Side-chain substitutions in a minibinder against a CHY-type domain protein

The surface covered by the binder consisted mostly of loops, with contributions from strands and a helix. It belonged to a CHY-type domain-containing protein from Halobacteria, and it mixed acidic side chains and a few arginines with proline, alanine and threonine. The binder, 76 residues long, met this surface with two helices. All structures and changes in binding described here were computed from models of the interface, not measured.

Target sequence: MQLVGEIPVYGLEVGPETRCEHYRGERDVVAFRFACCERYYPCFRCHAAVADHEAGGWPETRFDEPSVLCGACGTTLTAPTYLDSDSRCPACEAPFNPGCKDHLEYYLER

Starting binder sequence: GRRIRRVLRLYRKYKRRFVYYNRKYTKYYYRYRKAGPNSKKGKKLRKKLKKIRKIIRKLLKIIRRLRKIYRRLAAA

Predicted complex (target, then binder):
């Protein structure tokens, strides 16, 4: 468990900016909240490895709640704010890995 | 040039406003969770969250537009 500000981030080899065993790139600084447990993980593989339950992505009915964490600055975002961010933190300008949007079905239920 | 500098100044201004309202939204969200959705305090906080969410949406539109303008000016 890695703390980013006051937010615990779970997974394997989670770094201070929420890089993990599976994604160690400079832009791998996003963590996602899972609806099944309401915990933040850097990726769906970290959830699968650590959790004792099936992953549940964040449902559209809860998009008004913060559910995406910028590991670079600790800002939390709603899913719509993250999606509108052009793969960049709107608070600190840290670039996000745009490839995470190729796996949105693991993180967001629309 | 001077147009690029003005666009960057506006971008920074609206980004600071985004940071302020996003931080405020997060704070009120956790207070809302603590109070519960059916309490008097919770119902009041839900209304505040709705208003702030509209502001954030508008700010993101402005920021995205300014970033687009900057990219065009910087490429020229």
């Amino acid at each position: 468990m890695q703390l980013v500000g006051e937010i615990p981030v779970y997974g394997l080899e989670v770094g201070p900016e929420t890089r993990c065993e599976h994604y160690r790139g400079e832009r791998d600084v996003v963590a996602f909240r899972f609806a099944c447990c309401e915990r933040y993980y850097p990726c769906f593989r970290c959830h699968a490895a650590v959790a004792d339950h099936e992953a549940g992505g964040w449902p559209e009915t809860r998009f008004d709640e913060p559910s995406v964490l910028c590991g670079a600055c600790g800002t939390t975002l709603t899913a719509p704010t993250y999606l509108d961010s052009d793969s960049r933190c709107p608070a600190c300008e840290a670039p996000f890995n745009p490839g995470c949007k190729d796996h949105l079905e693991y993180y967001l239920e629309r | 040039g001077r147009r690029i500098r003005r666009v960057l100044r506006l971008y920074r201004k609206y980004k600071r406003r985004f940071v302020y309202y996003n931080r405020k939204y997060t704070k009120y969200y956790y207070r809302y969770r603590k109070a519960g959705p059916n309490s008097k305090k919770g119902k009041k906080l839900r209304k505040k969250l709705k208003k702030i969410r509209k502001i954030i949406r508008k700010l993101l539109k402005i920021i995205r537009r300014l970033r687009k303008i900057y990219r065009r000016l910087a490429a020229a």

Each variant was compared with the parent sequence, meaning the best design up to that point. The first trial put methionine in place of Lys15, which lay on the binder's first helix and formed a salt bridge with target Glu93. The substitution could be called neutral for predicted binding, and it was not kept. Methionine rested against target Pro90 and Glu93, so added nonpolar contact may have offset the lost charge pair.

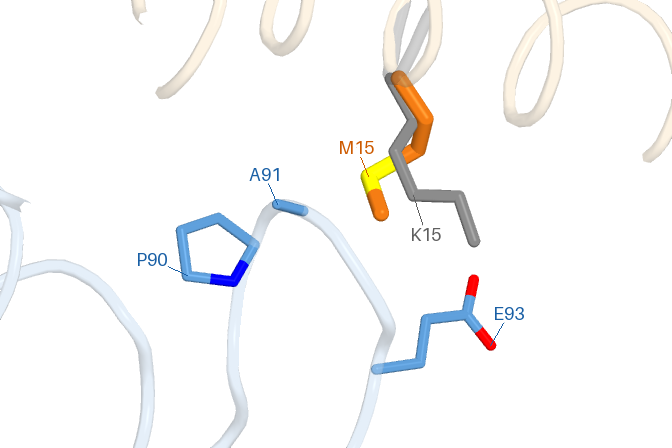
Methionine in place of Lys15 near target Pro90, Ala91 and Glu93, with the old side chain gray, the new one orange and target residues blue. In every panel, a dashed line is a polar contact in that particular model; the discussion ignores those that don't recur across predictions.

The second trial put histidine in place of Arg64, a second-helix residue paired with target Asp84. In the model, the variant behaved much like the parent sequence, which was retained. Histidine found no lasting partner, while binder Leu60 gained contact with target Pro90. The salt bridge therefore seemed dispensable.

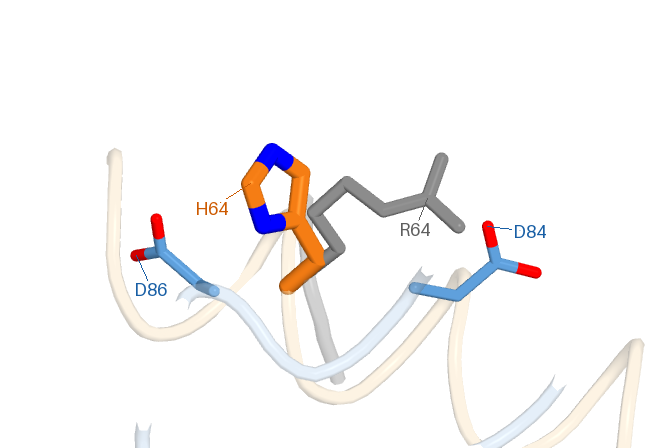
Histidine in place of Arg64, with target Asp84 and Asp86.

The third trial put tyrosine in place of Thr26, on the first helix, where threonine hydrogen-bonded to target Thr76. Predicted binding appeared greatly diminished. The binder could not be placed reliably, leaving no new contacts to interpret, but the ring was plausibly too large for the space.

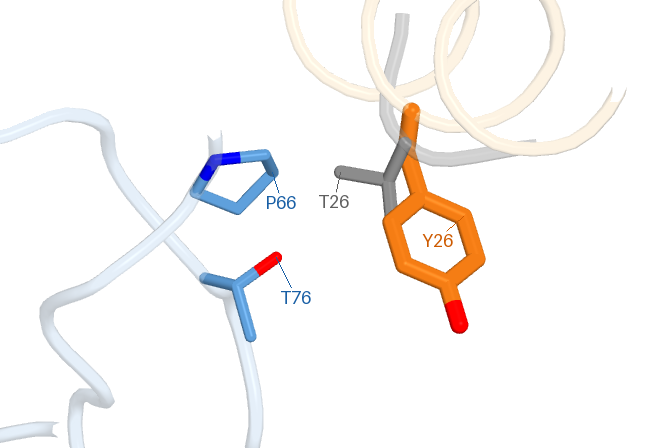
Tyrosine in place of Thr26, with target Pro66 and Thr76.

One helical turn along, binder Tyr29 hydrogen-bonded to target Arg33 and Glu65 and lay against Glu65 and Pro66. With lysine in its place in the fourth trial, computed binding was far weaker than for the parent sequence. The arrangement of the complex became uncertain. A flexible, charged chain was probably a poor substitute for a ring covering proline.

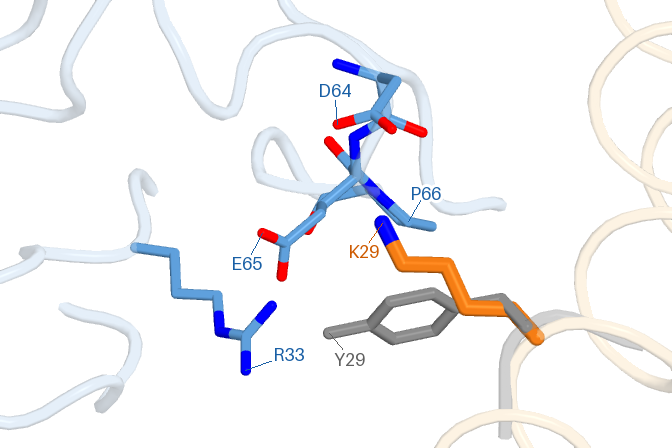
Lysine in place of Tyr29, overlaid on the parent structure beside target Arg33, Asp64, Glu65 and Pro66.

The fifth trial put aspartate in place of Asn22, a first-helix residue hydrogen-bonded to the backbone of target Thr76. This counted as a heavy loss for predicted binding, and no dependable complex emerged. Aspartate has nearly the shape of asparagine but lacks its amide hydrogens, which suggested that the position needed a hydrogen-bond donor or could not tolerate a negative charge.

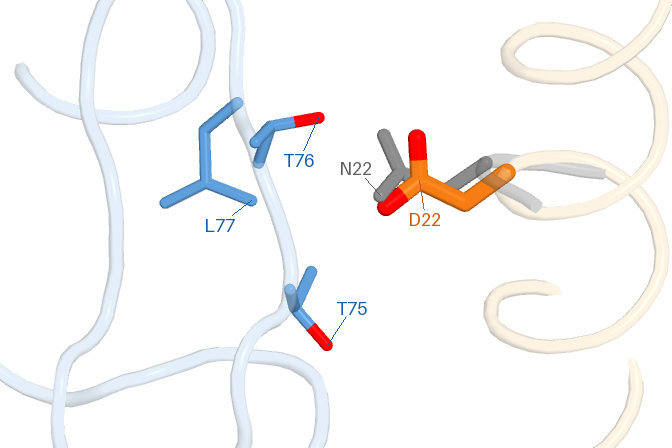
Aspartate in place of Asn22, overlaid on the parent structure beside target Thr75, Thr76 and Leu77.

The sixth trial put glutamate in place of Tyr29, again removing the ring from target Glu65 and Pro66. The variant was modelled as a severely compromised binder with no well-defined position. Repulsion from target Asp64 and Glu65 may have added to the cost of lost packing.

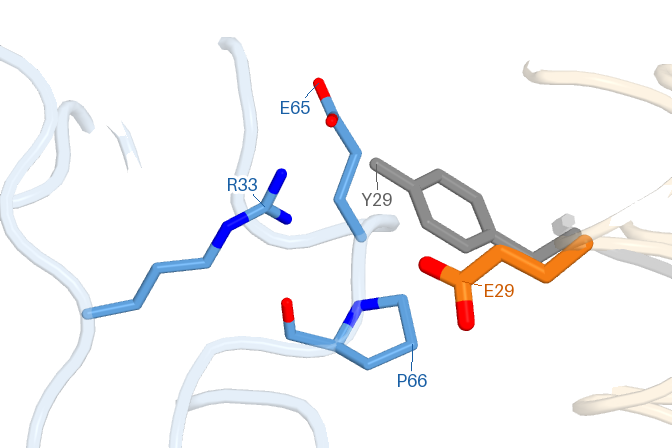
Glutamate in place of Tyr29, overlaid on the parent structure beside target Arg33, Glu65 and Pro66.

The seventh trial put asparagine in place of Leu60, which leaned from the second helix onto target Thr81. In its presence, computed binding appeared sharply reduced. The model gave no trustworthy contacts, but a polar amide was presumably ill suited to a site that a hydrocarbon had filled.

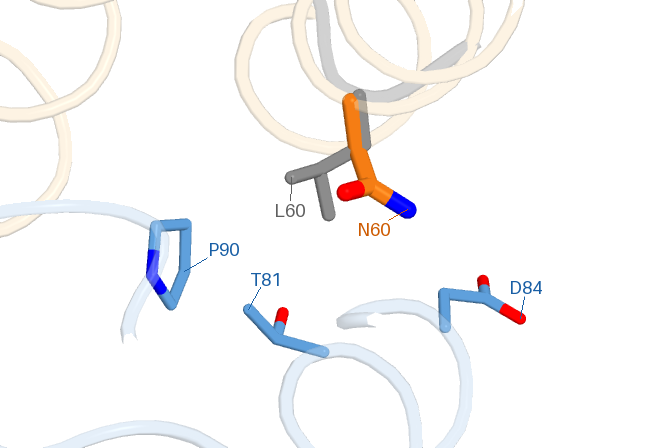
Asparagine in place of Leu60, overlaid on the parent structure beside target Thr81, Asp84 and Pro90.

The eighth trial altered the same contact with target Thr81, using alanine in place of Leu60. Binding was predicted to be much weaker than for the parent sequence, and the docking was again unresolved. Nonpolar character alone was apparently insufficient without the reach of leucine.

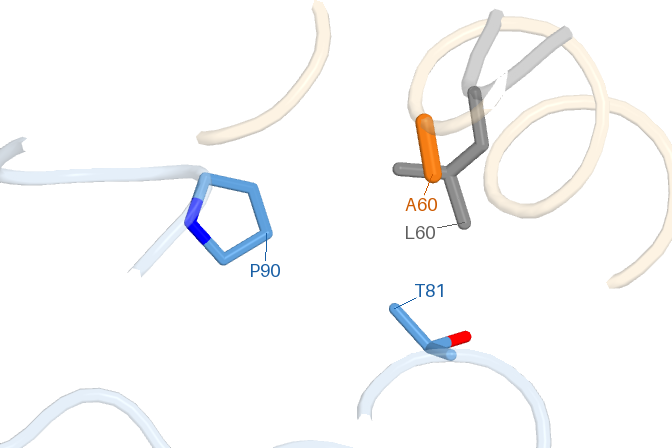
Alanine in place of Leu60, with target Thr81 and Pro90.

The ninth trial put glutamine in place of Asn22, lengthening the side chain that met the backbone of target Thr76. The prediction marked this as a large setback, with no reliable geometry. Since glutamine retained the amide, the hydrogen bond probably depended on exact length as well as chemistry.

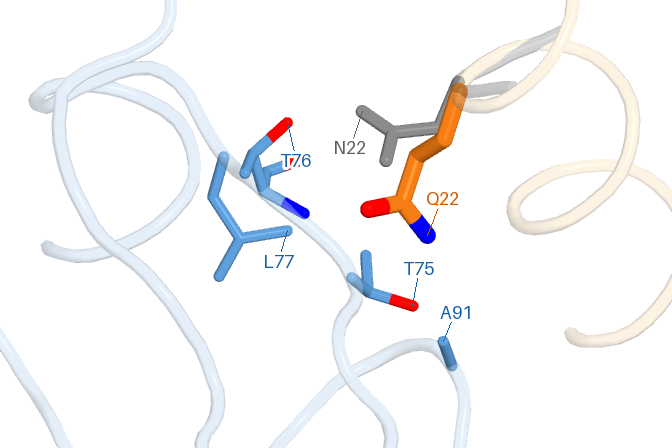
Glutamine in place of Asn22, overlaid on the parent structure beside target Thr75, Thr76, Leu77 and Ala91.

The tenth trial put leucine in place of Tyr29, the partner of target Arg33, Glu65 and Pro66. The variant behaved in the model as roughly equivalent to the parent sequence and was not adopted. Leucine lost the hydrogen bonds but still covered Glu65 and Pro66. Elsewhere, binder Phe18 reached target Leu77 and binder Leu60 reached target Pro90, while binder Arg33 lost a salt bridge to target Glu38. Set beside lysine and glutamate, leucine suggested that uncharged packing mattered more here than hydrogen bonding.

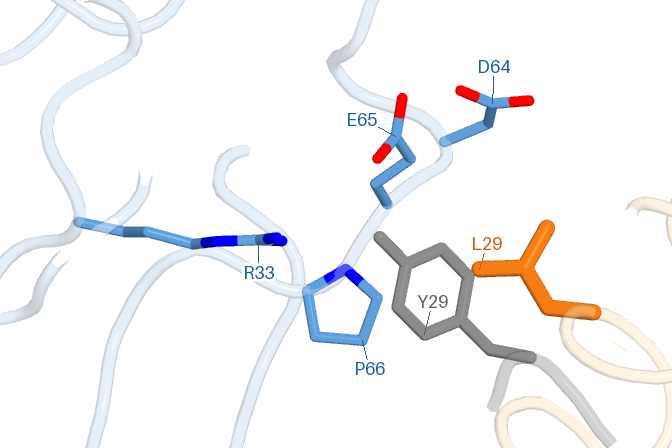
Leucine in place of Tyr29, with target Arg33, Asp64, Glu65 and Pro66.

The eleventh trial put aspartate in place of Lys15, reversing the charge facing target Glu93. Predicted binding appeared strongly diminished, and the binder's placement was unclear. Methionine had been tolerated without any charge, so repulsion between the acids, perhaps with lost packing, was a likelier cause than the missing salt bridge alone.

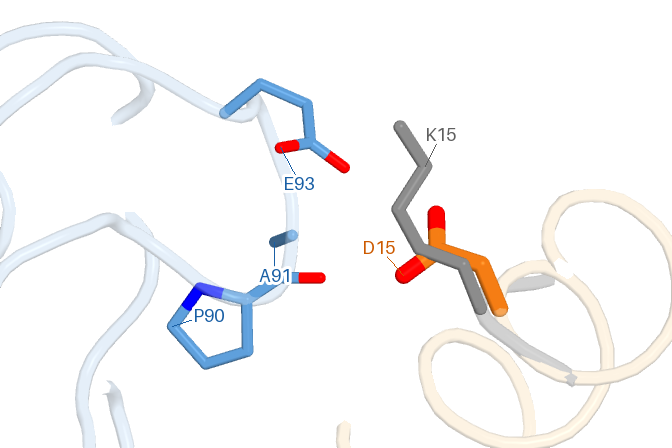
Aspartate in place of Lys15, overlaid on the parent structure beside target Pro90, Ala91 and Glu93.

The twelfth trial put tyrosine in place of Lys15, at the same contact with target Glu93. Modelled binding fell far below that of the parent sequence, and no convincing complex formed. The neighboring target loop may have accommodated a flexible chain more readily than a broad, rigid ring.

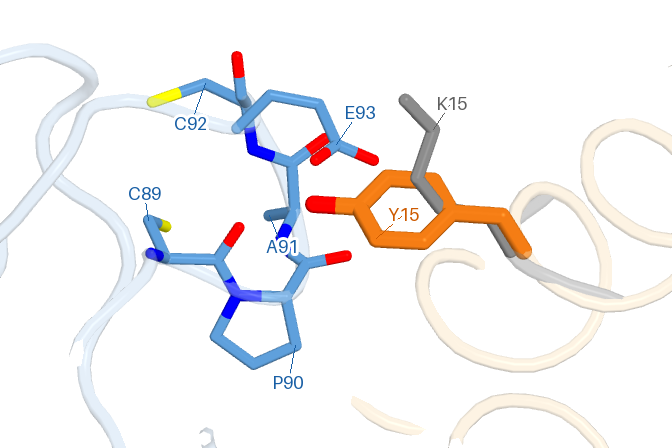
Tyrosine in place of Lys15, overlaid on the parent structure beside target Cys89 through Glu93.

The thirteenth trial put valine in place of Phe18, whose ring extended from the first helix across target Thr81, Pro90 and Ala91. This amounted to a major loss in predicted binding. No firm contacts could be assigned, but valine was probably too short to span the patch.

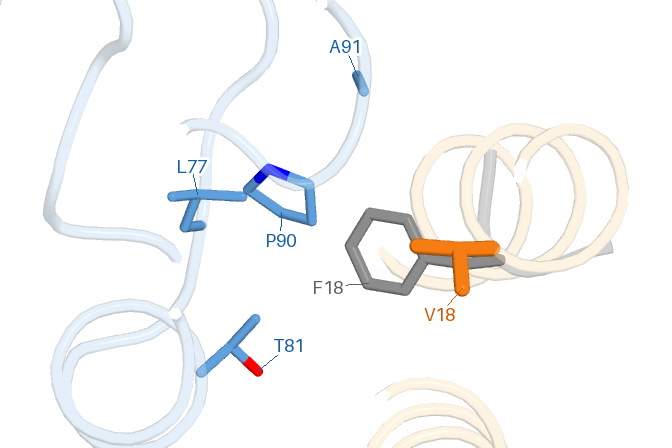
Valine in place of Phe18, with target Leu77, Thr81, Pro90 and Ala91.

The fourteenth trial put arginine in place of Lys15, the salt-bridge partner of target Glu93. The variant was predicted to be an improved binder and became the parent sequence. Arginine kept the bridge and packing at Glu93, touched target Pro90 and hydrogen-bonded to the backbone of target Ala91. Its longer reach and broad guanidinium group likely let it engage more of the loop.

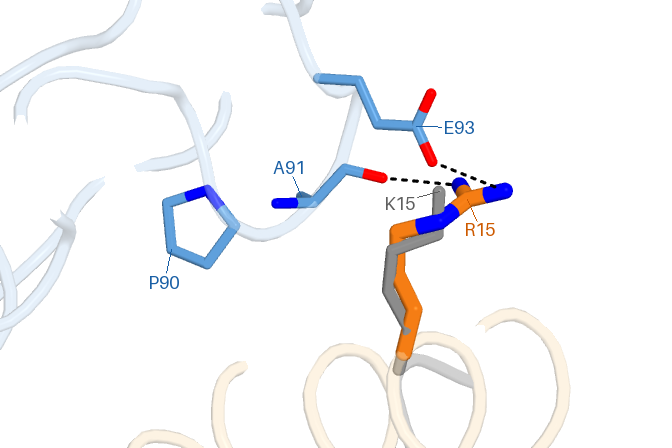
Arginine in place of Lys15, with target Pro90, Ala91 and Glu93.

The fifteenth trial put valine in place of Thr26, which in this parent only grazed target Pro66 and Thr76. Computed binding appeared enhanced, and valine was carried forward with Arg15. It brushed the same residues just as lightly, and binder Arg71 lost its salt bridge to target Asp86, so the contacts did not explain the gain. Exchanging a hydroxyl for a methyl may have made the side chain easier to remove from water.

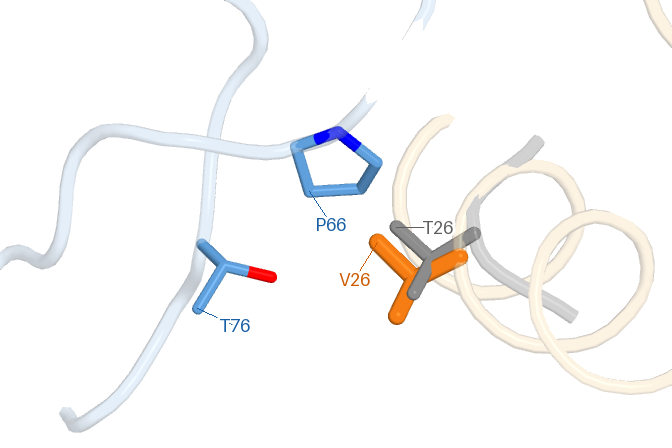
Valine in place of Thr26, with target Pro66 and Thr76.

The sixteenth trial put lysine in place of Tyr11, a first-helix residue that lay against target Glu93 and hydrogen-bonded to it. With lysine present, predicted binding was far stronger than for the parent sequence, and the substitution was kept. Lys11 formed a salt bridge with Glu93. Binder Arg15 shifted onto target Ala91 and Cys92, giving up its backbone hydrogen bond and its packing against Pro90 and Glu93. The new charge pair probably contributed, although its effect could not be separated from this rearrangement.

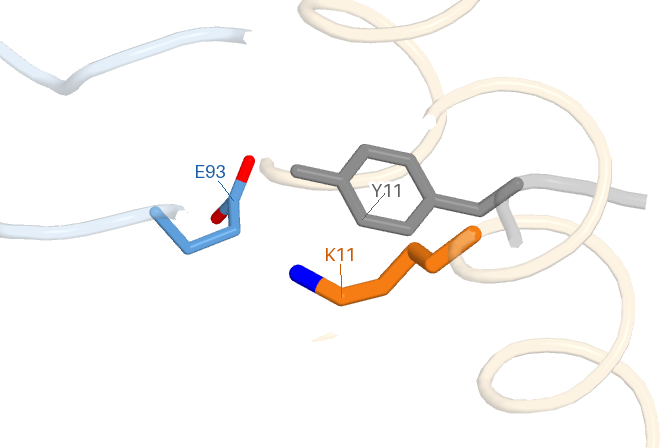
Lysine in place of Tyr11, with target Glu93.

The seventeenth trial put histidine in place of Phe18, which now touched target Leu77, Thr81, Pro90 and Ala91. The substitution was very costly for predicted binding, left the complex poorly defined and was discarded. Together with valine, the smaller and more polar ring implied that the patch required both size and hydrophobicity.

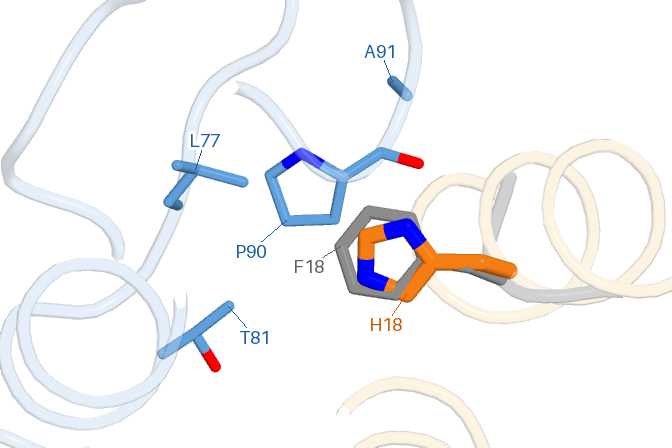
Histidine in place of Phe18, overlaid on the parent structure beside target Leu77, Thr81, Pro90 and Ala91.

The best design in the series carried Lys11, Arg15 and Val26. It ranked far above the starting sequence in predicted binding, and its interface was modelled with confidence.

Final binder sequence: GRRIRRVLRLKRKYRRRFVYYNRKYVKYYYRYRKAGPNSKKGKKLRKKLKKIRKIIRKLLKIIRRLRKIYRRLAAA

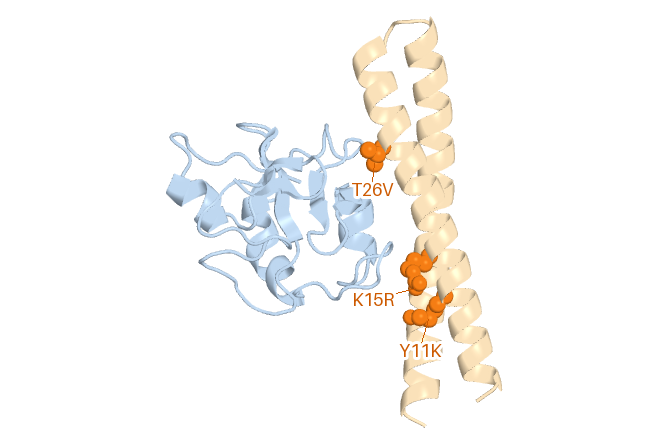
The final complex, with the target pale blue, the binder pale orange and the side chains that differ from the start as orange spheres.

The predictions favored a nonpolar center, with a large hydrophobic ring at binder position 18 and a leucine-sized side chain at 60, both covering target Thr81 and Pro90. Along the binder's first helix, they favored the short amide of asparagine at 22 for the backbone of target Thr76, a compact nonpolar residue at 26, and tyrosine or leucine at 29 over target Pro66. Near target Glu93 they preferred long, positive side chains, lysine at binder position 11 and arginine at 15, whereas the salt bridge from binder position 64 seemed optional. The changes to avoid in the binder, by the same predictions, were smaller or more polar residues at 18 and 60, an acid or a longer amide at 22, a bulky ring at 15 or 26, an acid at 15, and either charge at 29.